# Side-chain substitutions in a minibinder against an NlpC/P60 family protein

The target is an NlpC/P60 family protein from *Bradyrhizobium*.

Target sequence: MKSISSDMIPEHFWGIRYDQNHDPNTPTLPSISESPNCQNFAYSLLKHVGCEVSPFRSSNLWQDSNETHVVTDELRALDLLLFNRTKNPWGAHVALYLGDDRAIHLSKKQSEPVIWPLAQFRELAEYRIFIGAKRLRSIAVSP

Starting binder sequence: MTREEKKIELMIVEGIADFLFEINNKILDKFDELIESMRKKGKSKKEIEAVKRVEQMYIDAYVATMKVLAKRYFELQRELAQ

A model of the two together, with the target as the first chain:
Amino acid sequence: MKSISSDMIPEHFWGIRYDQNHDPNTPTLPSISESPNCQNFAYSLLKHVGCEVSPFRSSNLWQDSNETHVVTDELRALDLLLFNRTKNPWGAHVALYLGDDRAIHLSKKQSEPVIWPLAQFRELAEYRIFIGAKRLRSIAVSP
Amino acid sequence: MTREEKKIELMIVEGIADFLFEINNKILDKFDELIESMRKKGKSKKEIEAVKRVEQMYIDAYVATMKVLAKRYFELQRELAQ
């Protein structure tokens, strides 16, 4: 799949709103299915298209080498993009690449899902550093 | 260490890392505000660069600290998963 258009995303995903009471920085054990945040939104959309990934915090996602690998070449649709204010991955924001230099994400500031060109992420201080991308190993073997 | 002691340490390390992440955002916002104020007041390039050097020293220290905390966090997660 080369790219994903907005009309290929089921309507119920657009209705999801960021849940501040289950922010990953809150010392609680939220249910991933009940606690939409940036990574859980991305993982839910992956699951919708048949791609399962463990419900990692963003730092665990970056460290993982069992289910994912660091992308070292061109970005592909369904790659997980990590942005942060520094190069350190703790607390990094996670977005899902759609192809054609676009990503969908759910953020605290936006409150609702939005598709941005990649350049728009860097306009925000919180996303100034593109740490890199992670690709599910299951996708890498499926032509 | 017992399994319960590891769970307690994991929670504390995670909490500290999350708290430092939030404080880091606030500190870097203050640097951005200062630099913008200096530009508006016509401060020299050398004066602004002096502030940026201190900011970079702080960022390097923050990143180093977070690496220590994250390393311990992953160690405990692996041990508790066994």
């Amino acid at each position: 799949m080369k790219s994903i258009s907005s009309d290929m995303i089921p309507e119920h995903f657009w209705g999801i709103r960021y849940d501040q009471n289950h922010d990953p920085n809150t010392p609680t054990l939220p249910s991933i299915s009940e606690s939409p945040n940036c990574q859980n939104f991305a993982y839910s959309l992956l699951k919708h298209v048949g791609c399962e990934v463990s419900p990692f915090r963003s730092s665990n996602l970056w460290q993982d080498s069992n289910e994912t690998h660091v992308v070292t070449d061109e970005l592909r649709a369904l790659d997980l993009l990590l942005f942060n204010r520094t190069k350190n991955p703790w607390g990094a924001h996670v977005a899902l690449y759609l192809g054609d230099d676009r990503a969908i994400h759910l953020s605290k500031k936006q409150s609702e899902p939005v598709i941005w060109p990649l350049a728009q992420f860097r306009e925000l201080a919180e996303y100034r550093i593109f740490i890199g991308a992670k690709r599910l190993r299951s996708i890498a073997v499926s032509p | 260490m017992t399994r319960e002691e590891k769970k307690i340490e994991l929670m504390i390390v995670e909490g500290i890392a999350d708290f430092l992440f939030e404080i880091n955002n606030k500190i870097l916002d203050k640097f951005d505000e200062l630099i913008e104020s200096m530009r508006k007041k016509g401060k020299s390039k050398k004066e602004i660069e002096a502030v940026k050097r201190v900011e970079q020293m702080y960022i390097d220290a923050y990143v180093a600290t977070m690496k220590v905390l994250a390393k311990r966090y992953f160690e405990l997660q692996r041990e508790l998963a066994q």

All structures here are computed models of the complex, and the binding outcomes drawn from them are predictions, not measurements.

## The two helices and the target's R85–G91 loop

The first step makes L28→F and V63→T in the binder, and is predicted to be deleterious. On helix 1, the phenylalanine keeps leucine's contact with target R85 and also reaches T86. On helix 2, valine grazes target T86, K87 and N88, whereas the more polar threonine grazes only N88. These small changes do not explain the result, and the starting design remains the current lead.

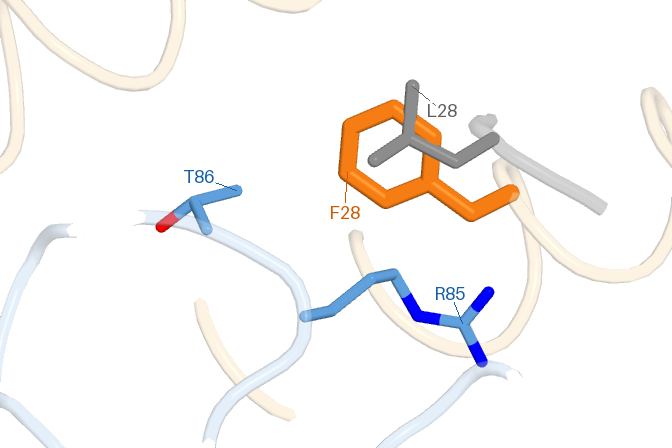
L28→F beside target R85 and T86, with the old side chain gray, the new one orange and target residues blue. Only one of the repeated predictions is pictured each time, with dashes for its possible hydrogen bonds; some don't hold up in repeat predictions, and the text doesn't count them.

Step 2, A17→L with K67→D, is predicted to be beneficial. Leucine offers target W90 more nonpolar surface than alanine does. Where lysine only brushes target N88, aspartate forms a hydrogen bond, and it also removes a positive charge near target K87. Either substitution could account for the gain, which comes despite binder D32 losing its salt bridge to target R85. Both enter the current lead.

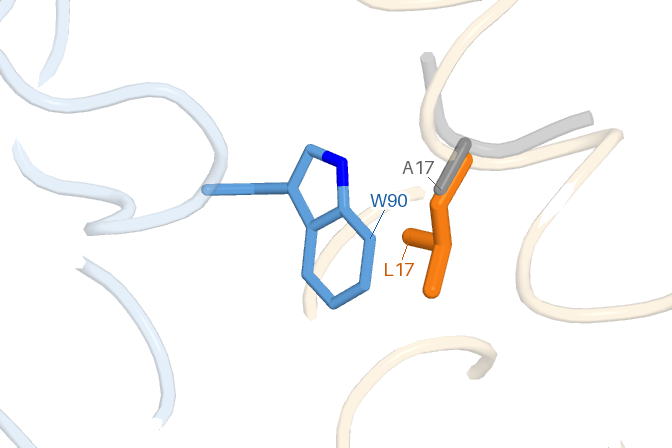
A17→L with target W90.

Combining F21→N and F74→L in step 3 is predicted to be deleterious. Binder F21 lies against target W90 and G91, which the small, polar asparagine scarcely reaches. Leucine at 74 keeps target N60 and Q63 but loses S59. The broad rings probably cover these surfaces better, and both are retained.

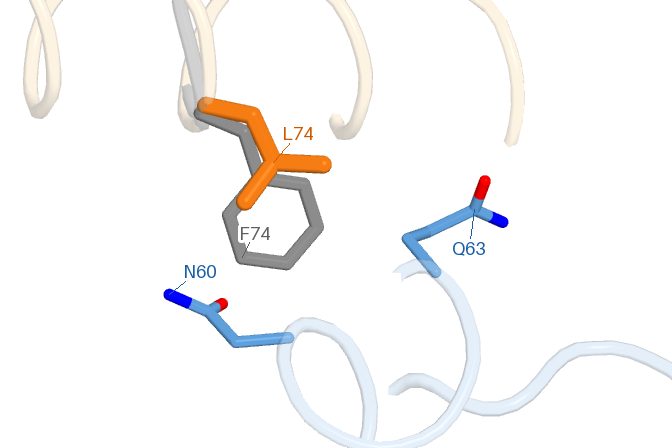
F74→L with target N60 and Q63, the old binder overlaid on the new pose.

For L17→F and N25→Y in step 4, the predicted effect is strongly deleterious. In the current lead, L17 touches target W90 and N25 hydrogen-bonds to target R85. The variant cannot be placed reliably, so its contacts are unknown, although two bulky rings may crowd the interface.

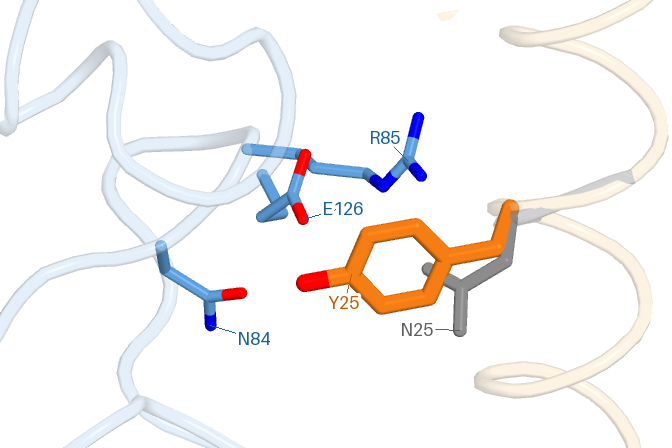
N25→Y near target N84, R85 and E126, the variant overlaid on the earlier pose.

Step 5 brings together D18→Y, V63→A and M66→Q and is predicted to be strongly deleterious. Binder D18 has a salt bridge to target R57 and a hydrogen bond to W90. Binder V63 rests against target T86 and K87, and M66 against N88 and W90. No dependable pose emerges, perhaps because a charge and nonpolar surface are given up together.

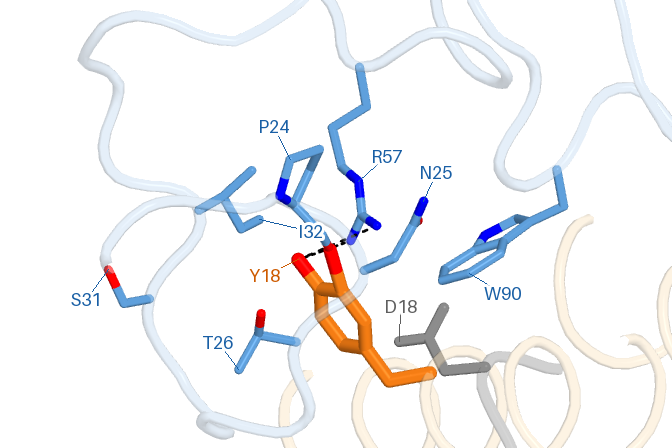
D18→Y with nearby target residues, including P24, R57 and W90.

A strongly deleterious effect is predicted for step 6, comprising E55→R, Y62→F and V63→M. Position 55 makes no lasting target contact with either charge. Without the tyrosine hydroxyl, residue 62 loses target T86, while methionine at 63 keeps T86 but trades K87 for N88. A poorer fit along this loop is plausible, though the charge reversal may contribute.

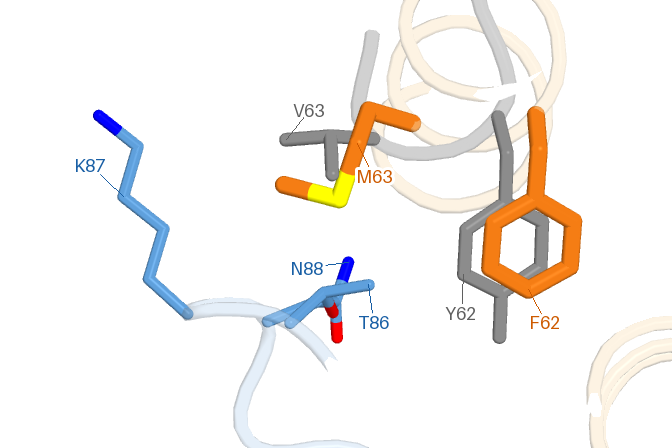
V63→M and Y62→F beside target T86, K87 and N88.

## The surroundings of target R57, W90 and R85

Step 7 shortens two acidic side chains, E14→D and E55→D, and is predicted to be deleterious. D14 preserves both the salt bridge to target R57 and the contact with W90, and position 55 stays out of contact. The contacts leave this result unexplained, although aspartate generally favors helices less than glutamate does.

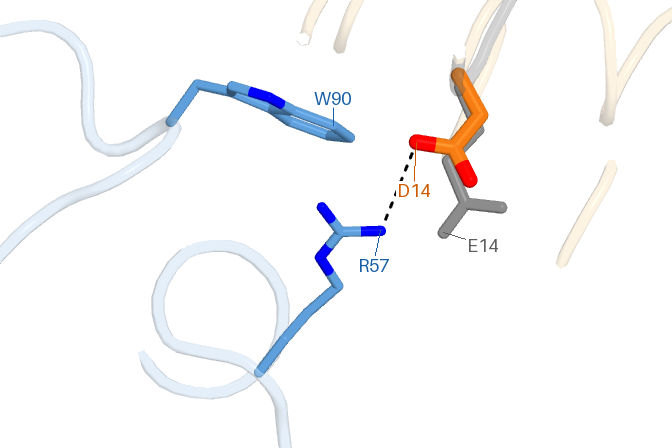
E14→D with target R57 and W90.

In step 8, D18→M and Q77→P are together predicted to be strongly deleterious. Methionine cannot reproduce the aspartate's salt bridge to target R57. Proline cannot supply the glutamine's hydrogen bond to target N60, and may also distort helix 2. The pose is too uncertain to show new contacts.

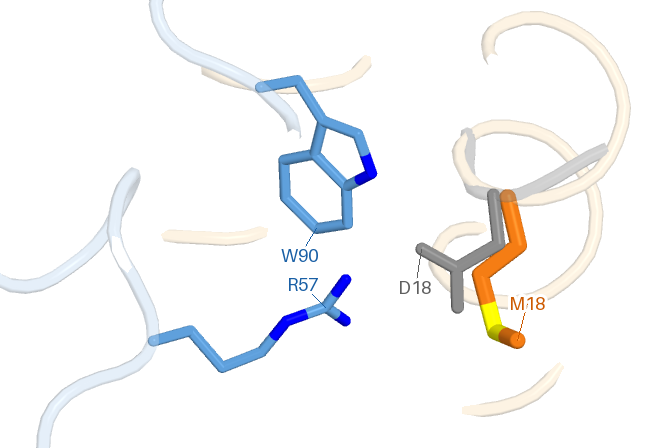
D18→M near target R57 and W90, the variant overlaid on the earlier pose.

The set L17→F, F21→D and I59→N in step 9 is predicted to be strongly deleterious. It enlarges one partner of target W90, turns another into a charged group, and makes polar a residue that grazes target T86. No reliable pose is found. Both variants containing F17 end this way, but neither isolates it.

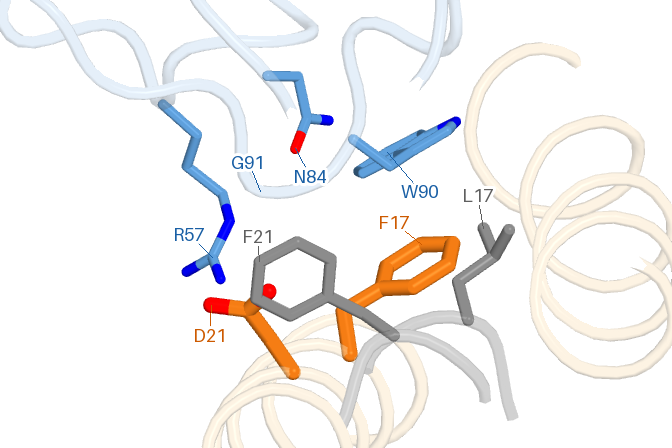
F21→D and L17→F with target R57, N84, W90 and G91.

Step 10 pairs E14→D with I59→F, and the prediction is deleterious. Phenylalanine extends a marginal contact with target T86 into fuller contact with R85 and T86, but the binder settles differently. D14 keeps target R57 and loses W90, while binder D18 loses its bonds to both. The new contacts apparently do not compensate.

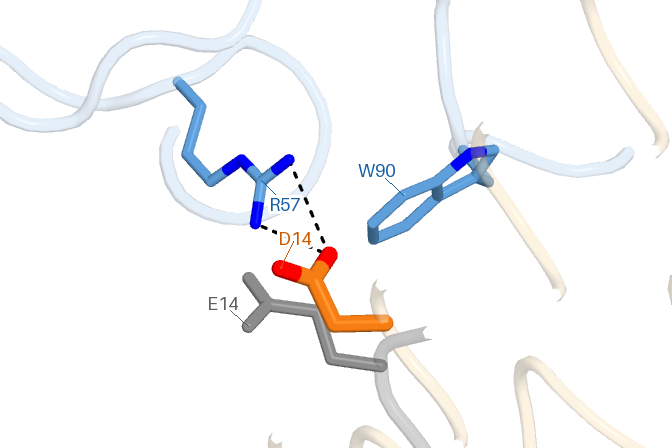
E14→D beside target R57 and W90.

D32→L and I59→L, in step 11, are jointly predicted to be deleterious. The original residues sit at the margin, D32 brushing target A125 and R128, and I59 brushing T86. Neither leucine engages the target consistently. The binder also moves and its V63 loses target K87, suggesting that peripheral residues can influence its placement.

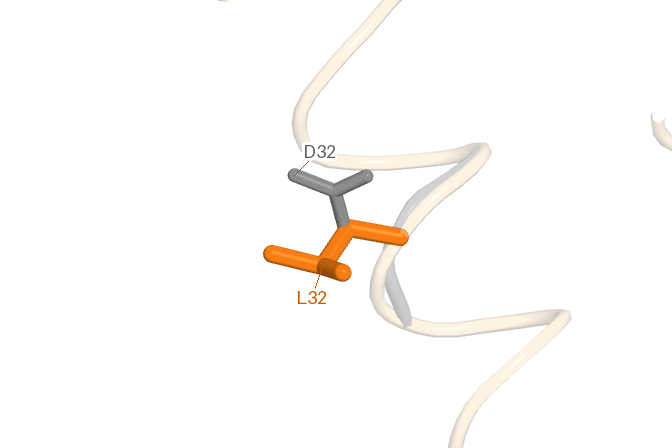
D32→L, with the old binder overlaid on the new pose and no target residue near enough to draw.

With N24→K and D29→L, step 12 is predicted to be deleterious. The asparagine's light contact with target R85 and T86 disappears, as does the aspartate's salt bridge to R85. Replacing an acid and adding a base probably suits this arginine poorly. In the altered pose, binder N25 loses its hydrogen bond to target R85, and binder D18 and F21 lose interactions with target W90.

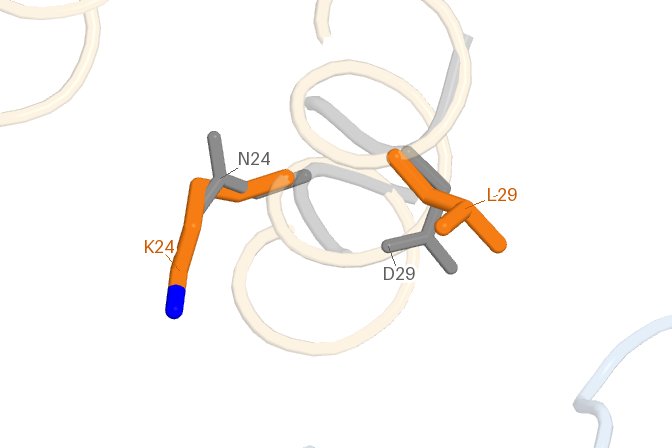
N24→K and D29→L, with the old binder overlaid on the new pose and no target residue near enough to draw.

## Positions 21, 70 and 74 and their neighbors

Step 13 introduces I16→T, K41→Q and A70→L, and is predicted to be strongly beneficial. Positions 16 and 41 make no persistent target contact before or after. Alanine at 70 makes none in the current lead either, but leucine reaches target P89 and W90, and binder Y73 gains a hydrogen bond to target R57. Nonpolar packing against the proline and indole rings is the likeliest explanation, though it is not isolated. All three substitutions join the current lead.

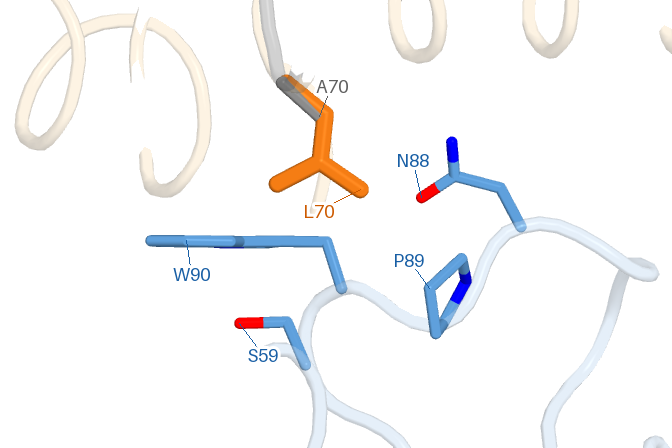
A70→L with target S59, N88, P89 and W90.

The prediction for F21→L, D67→R and R78→K in step 14 is deleterious. Leucine retains target W90 but loses G91. Arginine at 67 gives up the hydrogen bond to target N88 and brings a positive charge close to K87, where repulsion is likely. Lysine at 78 drops a faint contact with target Q63.

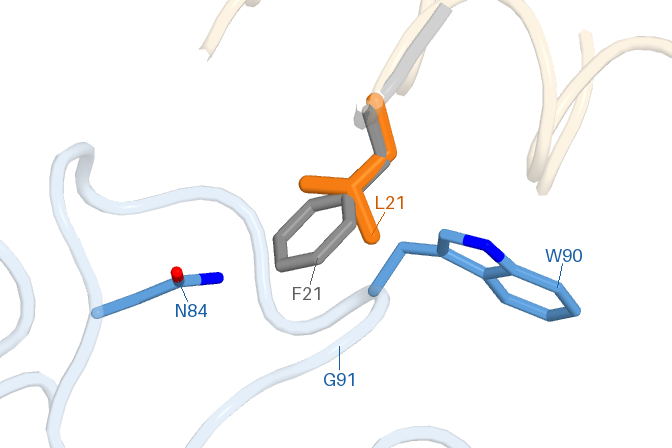
F21→L with target N84, W90 and G91.

Step 15, N25→A with L70→F, is predicted to be deleterious. Alanine still touches target R85 but cannot hydrogen-bond through its side chain. Phenylalanine adds target S59 and Q63 to the leucine's contacts, yet binder Y73 loses its bond to target R57. Wider coverage seems not to offset the missing polar interactions.

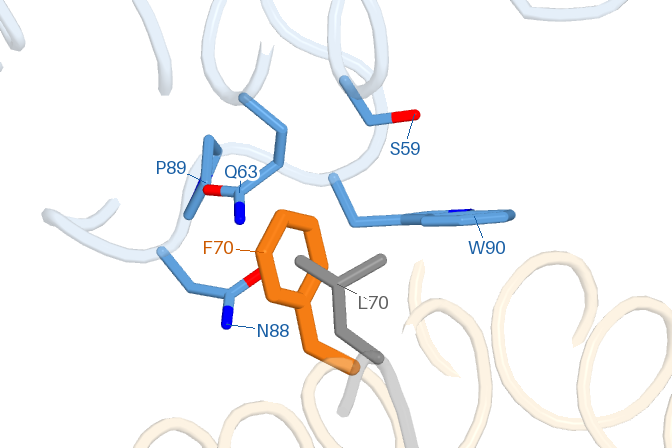
L70→F among target S59, Q63, N88, P89 and W90.

Making E14→L and F74→R in step 16 is predicted to be deleterious. Leucine keeps target W90 but forfeits the salt bridge to R57, which also loses its bond to binder Y73. Arginine at 74 touches only target Q63, leaving S59 and N60. Losses on either helix could be responsible.

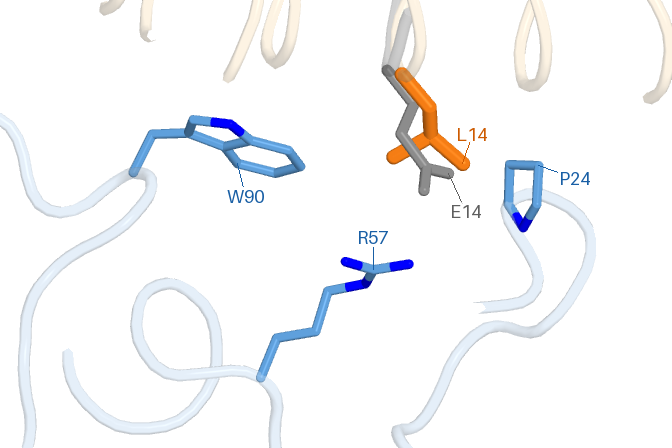
E14→L near target P24, R57 and W90.

Step 17 combines F21→H, K30→G and L70→Q, with a deleterious predicted effect. Histidine keeps target W90 and G91. Glutamine keeps target P89 and W90 and adds hydrogen bonds to N88 and the W90 backbone, while binder Y73 loses its bond to target R57. The new bonds may not repay the cost of burying polar groups, and glycine at 30, although out of contact like the lysine, could loosen helix 1.

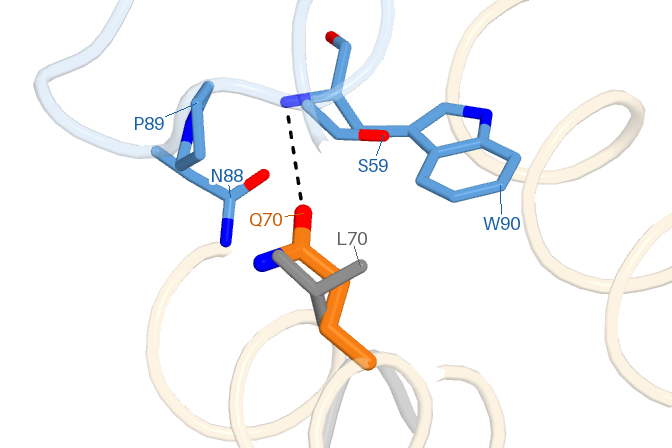
L70→Q with target S59, N88, P89 and W90.

F21→K with N25→Q, in step 18, is predicted to be deleterious. Lysine holds the ring's contacts and adds a hydrogen bond to the backbone of target G91. Glutamine still bonds to target R85 but no longer lies against it. Binder L28 and D32 gain polar contacts with target R85, while binder Y73 loses its bond to target R57. An aromatic face may suit W90 better than a flexible, charged chain does.

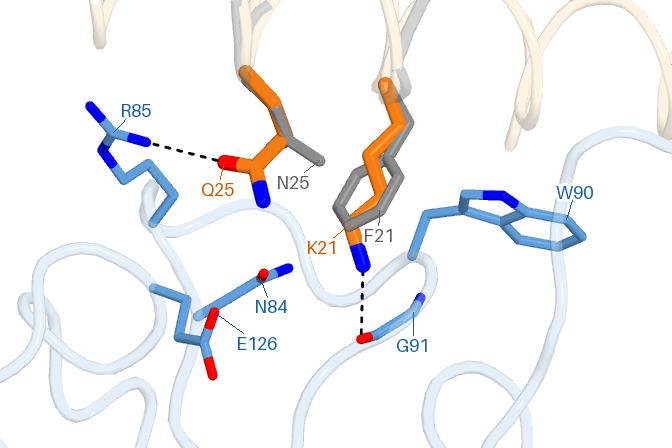
F21→K and N25→Q with target N84, R85, W90, G91 and E126.

Step 19 makes V63→A, L70→M and Q77→E, and is predicted to be strongly deleterious. Methionine keeps target P89 and W90, and glutamate keeps the hydrogen bond to N60. Alanine, however, leaves target T86 and K87 and only skims N88, and binder Y73 loses its bond to target R57. These losses may contribute, but do not clearly account for so large an effect.

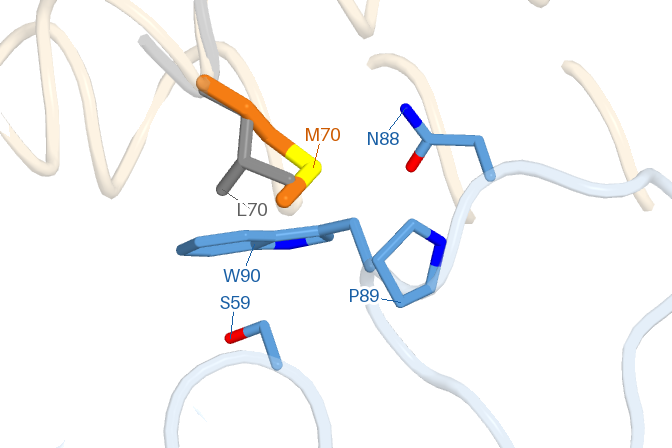
L70→M with target S59, N88, P89 and W90.

## What the target asks of a binder

The best design is the lead from step 13, carrying I16→T, A17→L, K41→Q, K67→D and A70→L. It is predicted to be much better than the start, and its interface is modeled with confidence.

Final binder sequence: MTREEKKIELMIVEGTLDFLFEINNKILDKFDELIESMRKQGKSKKEIEAVKRVEQMYIDAYVATMDVLLKRYFELQRELAQ

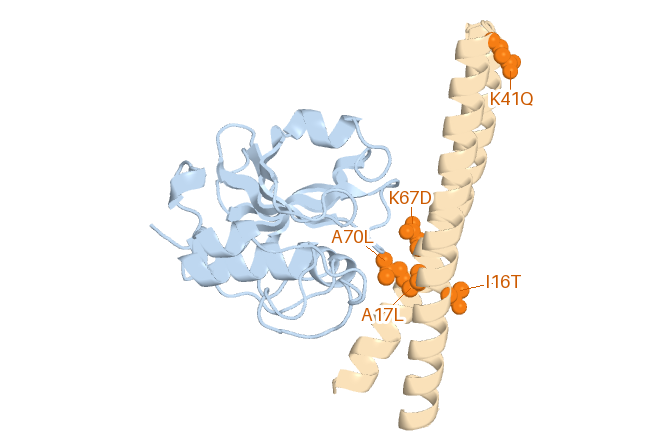
The final complex, with the target pale blue, the binder pale orange and side chains that differ from the start as orange spheres.

Since substitutions were always tested in groups, preferences at single positions are inferences. The predictions favor a largely nonpolar enclosure for target W90, built from binder L17, F21, M66, L70 and Y73, with leucine at 70 also covering target P89. Further along helix 2, they favor an aromatic F74 against target S59, N60 and Q63, and Y62 and V63 against the target's T86–K87 segment.

Around this center, the predictions favor acids and amides. Binder E14 pairs with target R57, which also bonds to binder Y73. Binder N25 and D29 hold target R85, with binder L28 alongside, while binder D67 bonds to target N88 and binder Q77 to target N60. Binder D18 hydrogen-bonds to target W90, although in the final model it lies near the like-charged target D23 and shows no salt bridge to R57.

The predictions argue against removing the acids at binder positions 14, 18 and 29, placing a positive charge near target K87, putting bulky rings at binder positions 17 and 25, or introducing proline or glycine into the helices. Every variant that replaces binder F21, V63 or L70 fares worse, even when it makes additional contacts.